User: The target is a hemerythrin-like metal-binding protein from Cyanophyceae.

Target sequence: MNLLVWTTDYESGYASIDQQHQNLLQLLNHLSQAISDRAETDTLQLILNELELETLNHFRDEEKLMGANNYPGYLCHRAAHDNVEREVAKFVAAFATNPDNLNQESLATFSQLILDHICQEDLPMLQSLNSPDPAENELTAANLF

Starting antibody Fv: VH: QVQLQESGAEVMKPGASVKISCKATGYIFTQYYVEWMKQRPGGGLEYIGEIDPENGETYYNEKFKGKATFTADTSSNTAYMQLSSLTSEDSAVYYCARGPSTLEYWGQGTTLTVSS VL: DIELTQSPATLSVTPGDSVSLSCRASQSGVVSIHWYQQKSHEPPRLLIKYADLLMSGIPSRFSGSGSGTDFTLSINSVETEDFGMYFCGQRDPDLYTFGGGTKLEIK

Here is the predicted structure of the unmutated complex.
């Protein structure tokens, strides 16, 4: 898995959410490095548990934010969270069944799921909440790509 | 070895208040929400609300606003639910569980009986 | 708010029978549901999460299926320890919501 790099394209204007996204990227990179270093199963388990927990708490915080702002896409976004939560649970269970199920290929696939969610669901939602002006919405959408 | 240990059964009179505790062991208490549920005899499960022990933020099901109050003590890894102005409708088993995700870990339940 | 409707309310069976329990959500396109077992005087026990993911330590005779609004818990060859209450549940945006339950009892 290639190093995940935080760039200004990920910036949403919500400092706490931007920090959570950075934490997720750092955890994915940490897990990739630990795999490359052939870390012990217990070490990999600890990083994986932290990744799962950070993901779940991040989604809960976003759901609170969406509810507080009456975000019209809330149900669809919550459904996207449920799908990612299910995939995180499958990833954790696969590791518990056989530690070799956690490798650079499986992590790359999982990392893309997280990145796609951030870029396709979170950033558009956060831009929508920050910027009711159509011109600002267009500018934010251009920054996602 | 995640465990949630609730306080013992309570028998209370109408109009009183009660405080139910939920002591957490085997995990980092401030990293997870504490969820609270009510179950009346022969009835289904009803969600009361939650507390985030890290910052003390709470959410209450509208049905329980004014009835239930959550607190958490990070020095003892214990969450509390206070029920005020008790009536016979409050007679139930009360559970805590670890959130915010699926509810895998539950306390053993606290039976509350409210009778004259 | 999402309502979860479980059917049947009571299911009387003989050990060895295979059974299916239904949970129906009031709205399509919402999150998957989770299945809980509750025996007398015990807290609920999580059996299956996200519709079909069996929890560690749960016998393989339990399985879950469904999507959208219709979800099913299946028990292949019921054993005597399986009798009790079964609830489906989900986290609606800010609320945990539970079905009314299905009682699985000996015939």
């Amino acid at each position: 898995m290639n190093l995940l790099v935080w760039t200004t394209d990920y910036e949403s204007g919500y400092a706490s959410i931007d920090q959570q996204h950075q934490n997720l990227l750092q955890l994915l990179n940490h897990l990739s490095q630990a795999i490359s270093d052939r870390a012990e199963t217990d070490t990999l388990q600890l990083i994986l548990n932290e990744l799962e927990l950070e993901t779940l708490n991040h989604f809960r915080d976003e759901e609170k934010l969406m509810g507080a702002n009456n975000y019209p896409g809330y149900l669809c976004h919550r459904a996207a969270h449920d799908n990612v939560e299910r995939e995180v649970a499958k990833f954790v269970a696969a590791f518990a069944t056989n530690p070799d199920n956690l490798n650079q290929e499986s992590l790359a696939t999982f990392s893309q799921l997280i990145l796609d969610h951030i870029c396709q669901e979170d950033l558009p939602m956060l831009q929508s909440l920050n910027s009711p002006d159509p011109a600002e919405n267009e500018l934010t959408a251009a920054n996602l790509f | 070895q995640v465990q949630l240990q609730e306080s013992g059964a309570e028998v209370m009179k109408p109009g009183a208040s009660v405080k139910i505790s939920c002591k957490a062991t085997g995990y980092i208490f401030t990293q997870y929400y504490v969820e609270w549920m009510k179950q009346r005899p022969g009835g289904g499960l009803e969600y009361i609300g939650e507390i985030d022990p890290e910052n003390g933020e709470t959410y209450y099901n509208e049905k329980f606003k004014g009835k239930a109050t959550f607190t958490a003590d990070t020095s003892s890894n214990t969450a509390y639910m206070q029920l005020s102005s008790l009536t016979s409708e409050d007679s139930a088993v009360y559970y805590c569980a670890r959130g915010p995700s699926t509810l895998e870990y539950w306390g053993q339940g606290t039976t509350l009986t409210v009778s004259s | 708010d999402i309502e979860l409707t479980q059917s049947p309310a009571t299911l009387s069976v003989t050990p060895g029978d295979s059974v299916s329990l239904s949970c129906r959500a009031s709205q399509s396109g919402v999150v998957s549901i989770h299945w809980y077992q509750q025996k007398s005087h015990e807290p609920p026990r999580l059996l299956i999460k996200y519709a079909d993911l069996l929890m560690s330590g749960i016998p393989s005779r339990f399985s879950g299926s469904g999507s959208g609004t219709d979800f099913t818990l299946s028990i292949n060859s019921v054993e005597t320890e399986d009798f009790g209450m079964y609830f489906c549940g989900q986290r609606d945006p800010d609320l945990y919501t539970f079905g009314g339950g299905t009682k699985l009892e000996i015939k």

Advisor: All structures and outcomes here are computed, and no experiment backs them.

User: Numbering each chain sequentially, what does light R91S do?

Advisor: It is predicted to be deleterious, so the starting design remains the current lead. Serine keeps the backbone hydrogen bond to target Arg78 but loses the salt bridge to target Glu63. That bridge seems to outweigh the cost of placing light Arg91 near the target's positive Arg60 and Arg78.

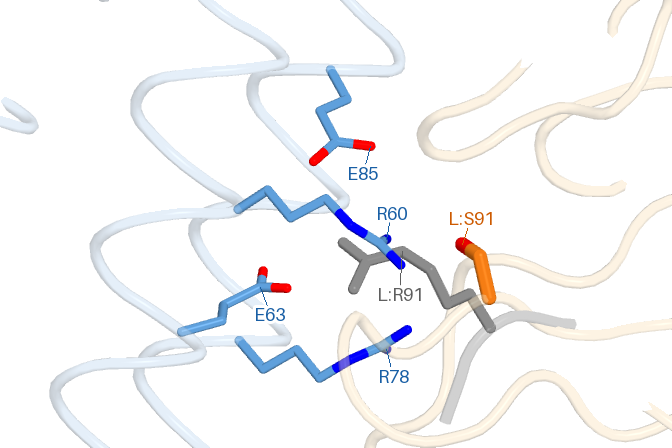
Light R91S, with the old side chain gray, the new one orange, and target Arg60, Glu63 and Arg78 blue. These views use one predicted model apiece and draw its polar contacts as dashes; the text counts only contacts that most of the models share.

User: What about light V31R/D94F?

Advisor: The pair is predicted to be neutral and is not kept. Light Arg31 adds salt bridges to target Glu63 and Glu85, and light Phe94 rests against target Arg60 and Lys64. Light Arg91 loses its backbone hydrogen bond to target Arg78, which may offset those gains.

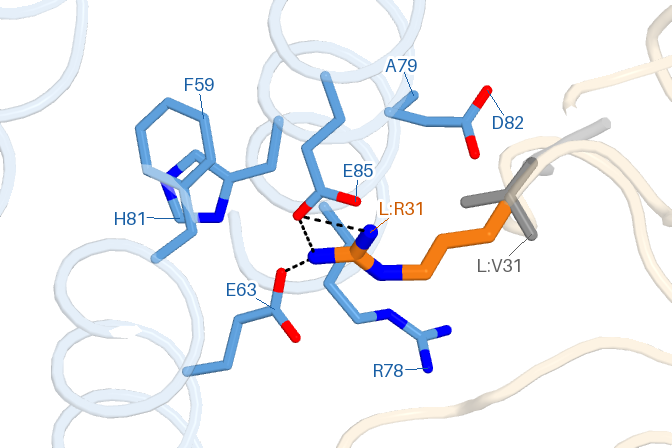
Light V31R near target Glu63, Asp82 and Glu85.

User: And heavy Y33V with light V31I/L53N?

Advisor: This variant comes out behind in the prediction and is dropped. Heavy Val33 still meets target Arg60 but has no hydroxyl to bond with target Lys64. Light Ile31 only grazes target Asp82, and light Asn53 gives up leucine's contact with target Lys90. Any of these losses could contribute.

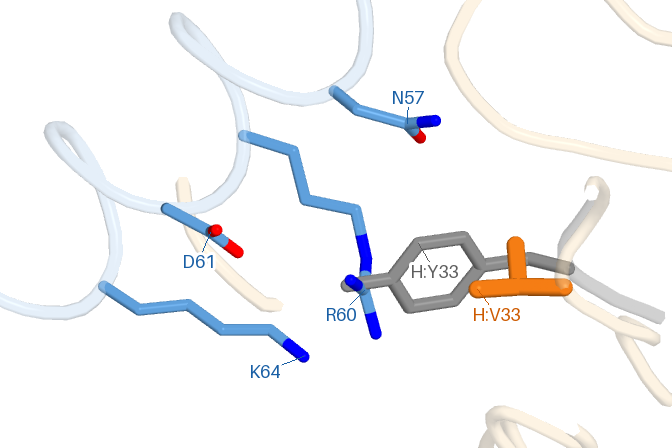
Heavy Y33V beside target Arg60 and Lys64.

User: How does heavy S101Y with light D94E fare?

Advisor: It is computed to be favorable and becomes the current lead. In CDR-H3, heavy Ser101 lies against target Leu56, while the larger tyrosine also reaches target Arg60. In CDR-L3, light Glu94 extends one carbon farther than aspartate and settles against target Arg60 and Lys64, a positive patch suited to an acid. The added contact apparently outweighs two hydrogen bonds lost elsewhere, though neither mutation can be credited alone.

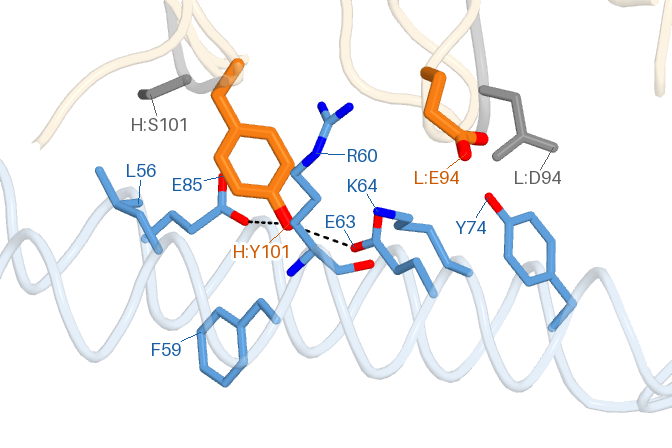
Heavy S101Y and light D94E with target Leu56, Arg60 and Lys64.

User: What happens with heavy P100V?

Advisor: It comes out ahead in the prediction and is carried forward. Proline contacts target Arg60, whereas valine also meets target Leu56, a natural hydrophobic partner. Heavy Tyr33 regains its hydrogen bond to target Lys64, and heavy Glu57 forms a salt bridge with the same lysine. Removing proline's backbone constraint may let the loop sit better.

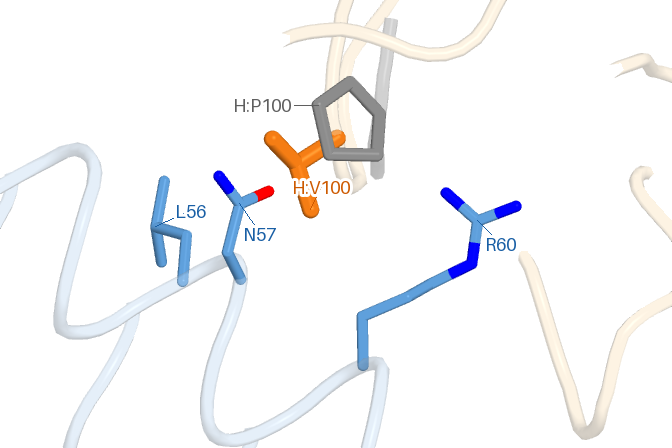
Heavy P100V beside target Leu56, Asn57 and Arg60.

User: What about light D52E/L53V/Y96F?

Advisor: The set is predicted to be beneficial, and all three join the current lead. In CDR-L2, light Asp52 pairs only with target Arg86, while the longer glutamate lies along target Arg86 and Lys90 and forms salt bridges with both. Light Val53 keeps contact with target Lys90 and trades target Arg86 for Ala89. Light residue 96 has no lasting contact in either form. Elsewhere, light Lys49 gains a salt bridge to target Glu52, so the improvement has several possible sources.

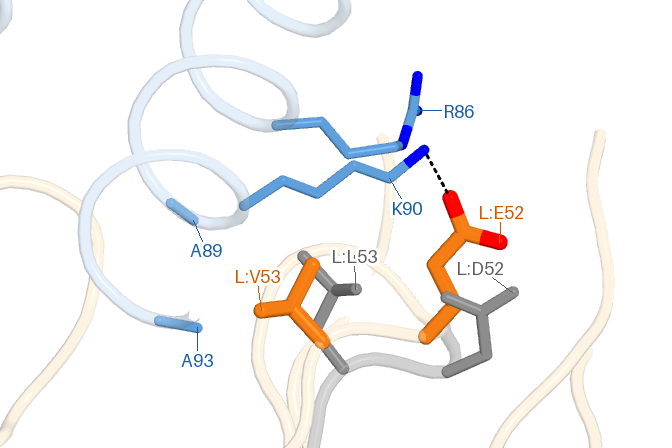
Light D52E/L53V with target Arg86, Ala89 and Lys90.

User: And heavy Q31R with light V31S/D92W?

Advisor: The prediction is neutral, so the current lead stays. Heavy Arg31 gains salt bridges to target Glu50 and Glu54, while light Ser31 loses most of valine's contact. Light Trp92 lies against target Leu75, Arg78 and Ala79, but sacrifices aspartate's hydrogen bond to target Tyr74 and salt bridge to target Arg78. The gains and losses may cancel.

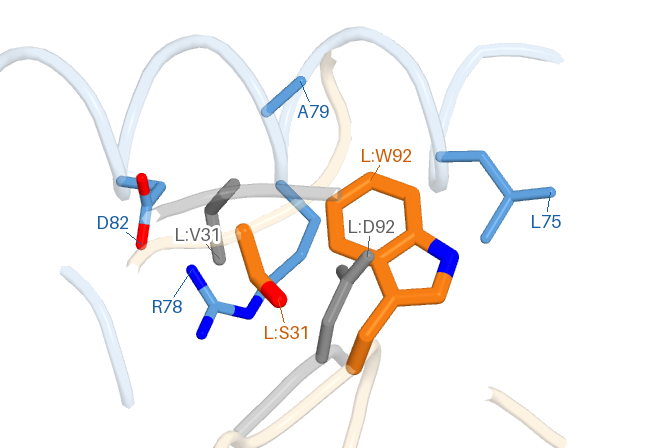
Light V31S/D92W near target Leu75, Arg78, Ala79 and Asp82, with the old binder laid onto the new pose.

User: What does light G29P/E52H/L54Y do?

Advisor: It comes out about level in the prediction and is not adopted. None of the new residues keeps a steady hold on the target. Light Glu52's salt bridges to target Arg86 and Lys90 disappear at no clear cost, suggesting that they matter less than they appear to.

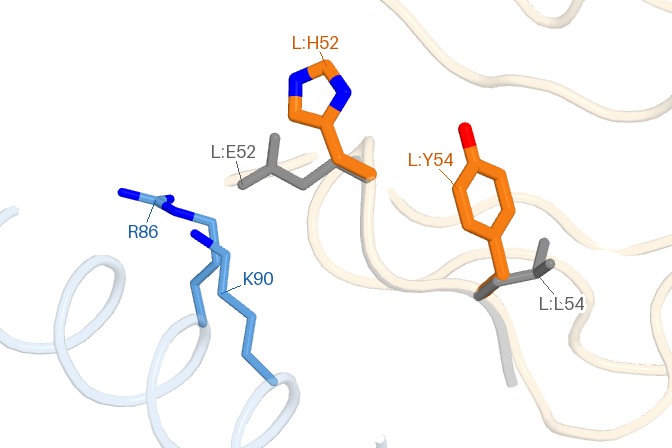
Light E52H/L54Y with target Arg86 and Lys90.

User: How about heavy Y101R with light L95P?

Advisor: This variant is computed to be strongly unfavorable and is discarded. In the current lead, heavy Tyr101 nestles among target Leu56, Phe59, Arg60, Glu63, Arg78 and Glu85, hydrogen bonding to Glu63 and the Arg60 backbone. Arginine forms salt bridges with target Glu63 and Glu85 but loses most of that packing, so charge seems a poor substitute for the ring. Light Pro95 makes no lasting contact, though it could hurt by reshaping its loop.

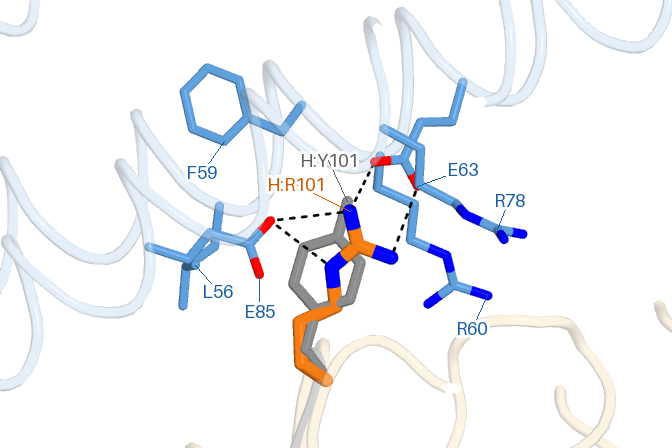
Heavy Y101R among target Leu56, Phe59, Arg60, Glu63, Arg78 and Glu85.

User: And heavy Y32D/Y101N with light D92R?

Advisor: It falls far behind in the prediction, leaving the current lead in place. Heavy Asn101 offers just a hydrogen bond to target Glu85, and heavy Asp32 largely loses tyrosine's hydrophobic contact with target Leu53. Light Arg92 puts a like charge beside target Arg78, replacing a salt bridge. All three plausibly contribute.

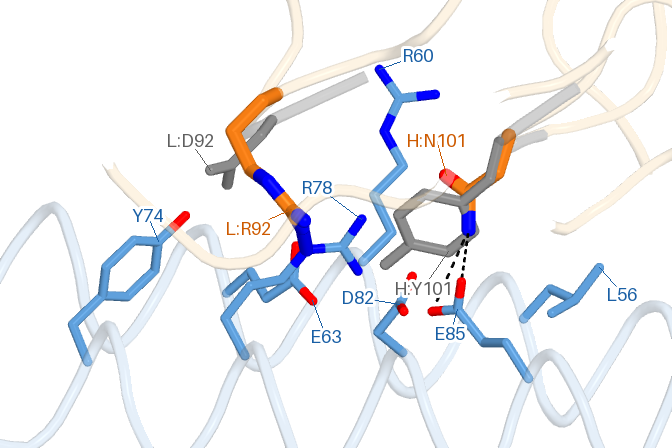
Heavy Y101N and light D92R with target Leu56, Tyr74, Arg78 and Glu85.

User: What does heavy Q31R do alone?

Advisor: It is predicted to be neutral and is left out. Glutamine only brushes the target, whereas arginine contacts target Leu53 and forms a salt bridge with target Glu50. That pairing may do little more than repay the cost of displacing water and fixing a flexible side chain.

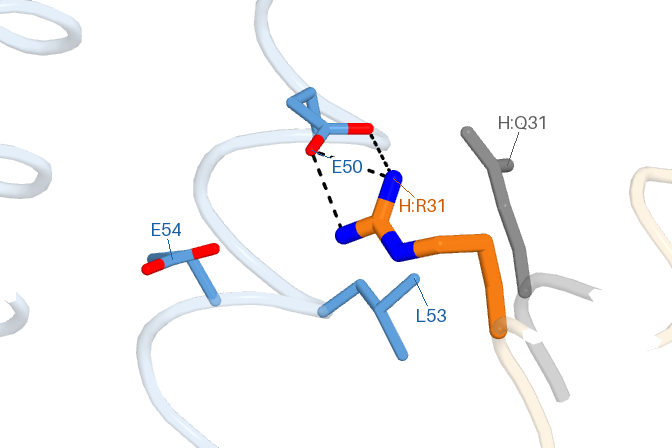
Heavy Q31R near target Glu50, Leu53 and Glu54.

User: What about heavy V100W with light P93W?

Advisor: The pair is predicted to be deleterious and is not kept. Light Trp93 gains contact with target Glu63, Lys64 and Gly67, but heavy Trp100 loses target Leu56. Target Arg60 also loses its salt bridge with heavy Glu50 and its packing with heavy Tyr101. One or both bulky rings probably disturb the fit around that arginine.

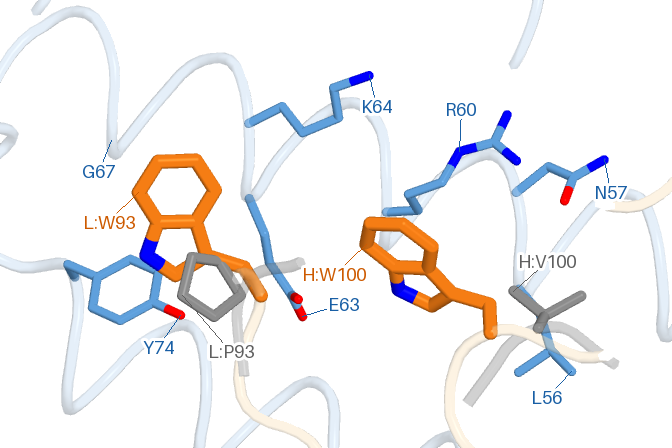
Heavy V100W and light P93W with target Leu56, Arg60, Glu63 and Lys64.

User: And light V31S alone?

Advisor: It is computed to make little difference, and the current lead keeps valine. Valine sits against target Arg78 and Asp82, while the smaller serine hardly reaches either, so this contact appears dispensable.

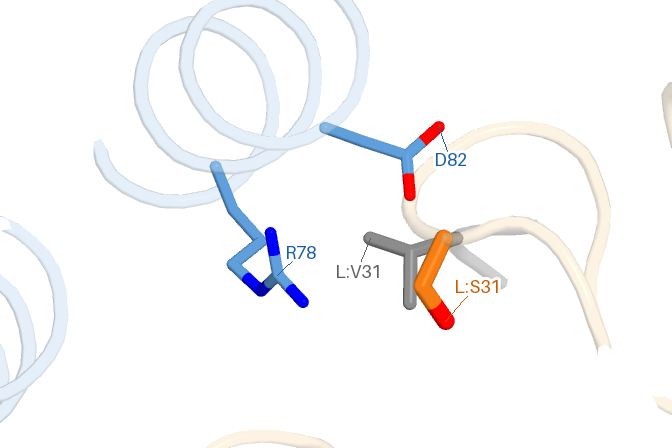
Light V31S beside target Arg78 and Asp82.

User: How does heavy Y101D with light G29L/E52Y fare?

Advisor: It is predicted to be severely deleterious and is dropped. Heavy Asp101 loses the ring's contacts and brings a negative charge close to target Glu85. Light Tyr52 gives up the salt bridges but hydrogen bonds to target Arg86, and light Leu29 skims target Asp82. Since an earlier variant tolerates changes at both light positions, heavy Y101D is the likeliest cause, although it is not isolated.

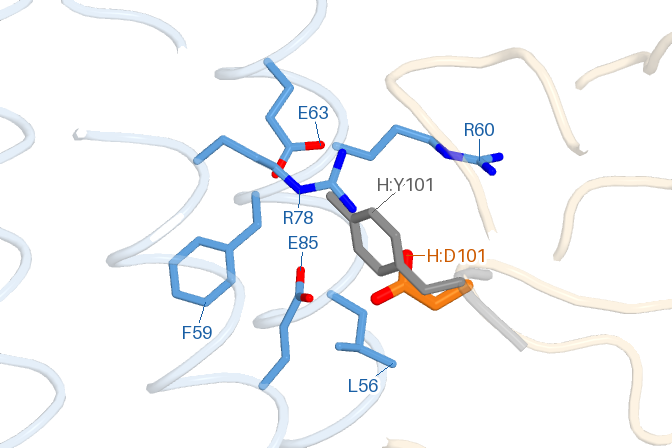
Heavy Y101D among target Leu56, Arg60, Glu63 and Glu85.

User: Which design is best overall?

Advisor: The one carrying heavy P100V/S101Y and light D52E/L53V/D94E/Y96F, which comes out far ahead of the start in the prediction and has a confidently modelled interface.

Final sequences: VH: QVQLQESGAEVMKPGASVKISCKATGYIFTQYYVEWMKQRPGGGLEYIGEIDPENGETYYNEKFKGKATFTADTSSNTAYMQLSSLTSEDSAVYYCARGVYTLEYWGQGTTLTVSS VL: DIELTQSPATLSVTPGDSVSLSCRASQSGVVSIHWYQQKSHEPPRLLIKYAEVLMSGIPSRFSGSGSGTDFTLSINSVETEDFGMYFCGQRDPELFTFGGGTKLEIK

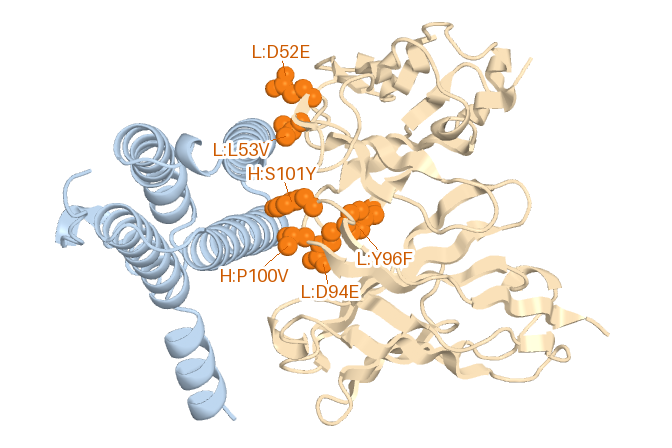
The final complex, with the target pale blue, the binder pale orange and side chains that differ from the start as orange spheres.

User: What does this target want from a binder?

Advisor: The predictions favor a close fit around target Leu56 and Arg60, with compact, hydrophobic valine at heavy 100 and tyrosine at heavy 101, which both packs and hydrogen bonds. Every variant replacing that tyrosine falls far behind, though each carries other mutations.

Around this center, the favored design has acids facing the target's arginines: heavy Glu50 and light Glu94 at Arg60, and light Asp92 at Arg78. Heavy Tyr32 covers target Leu53, heavy Tyr33 bonds to target Lys64, and light Tyr50, never varied, lies along target Glu85, Arg86 and Ala89. At light 91, arginine is preferred to serine, at least in the starting design.

Heavy 31, light 31 and light 52 appear more tolerant, and extra salt bridges alone bring no reliable gain. The predictions argue against charged or small polar residues at heavy 101, and against placing tryptophans at heavy 100 and light 93 together.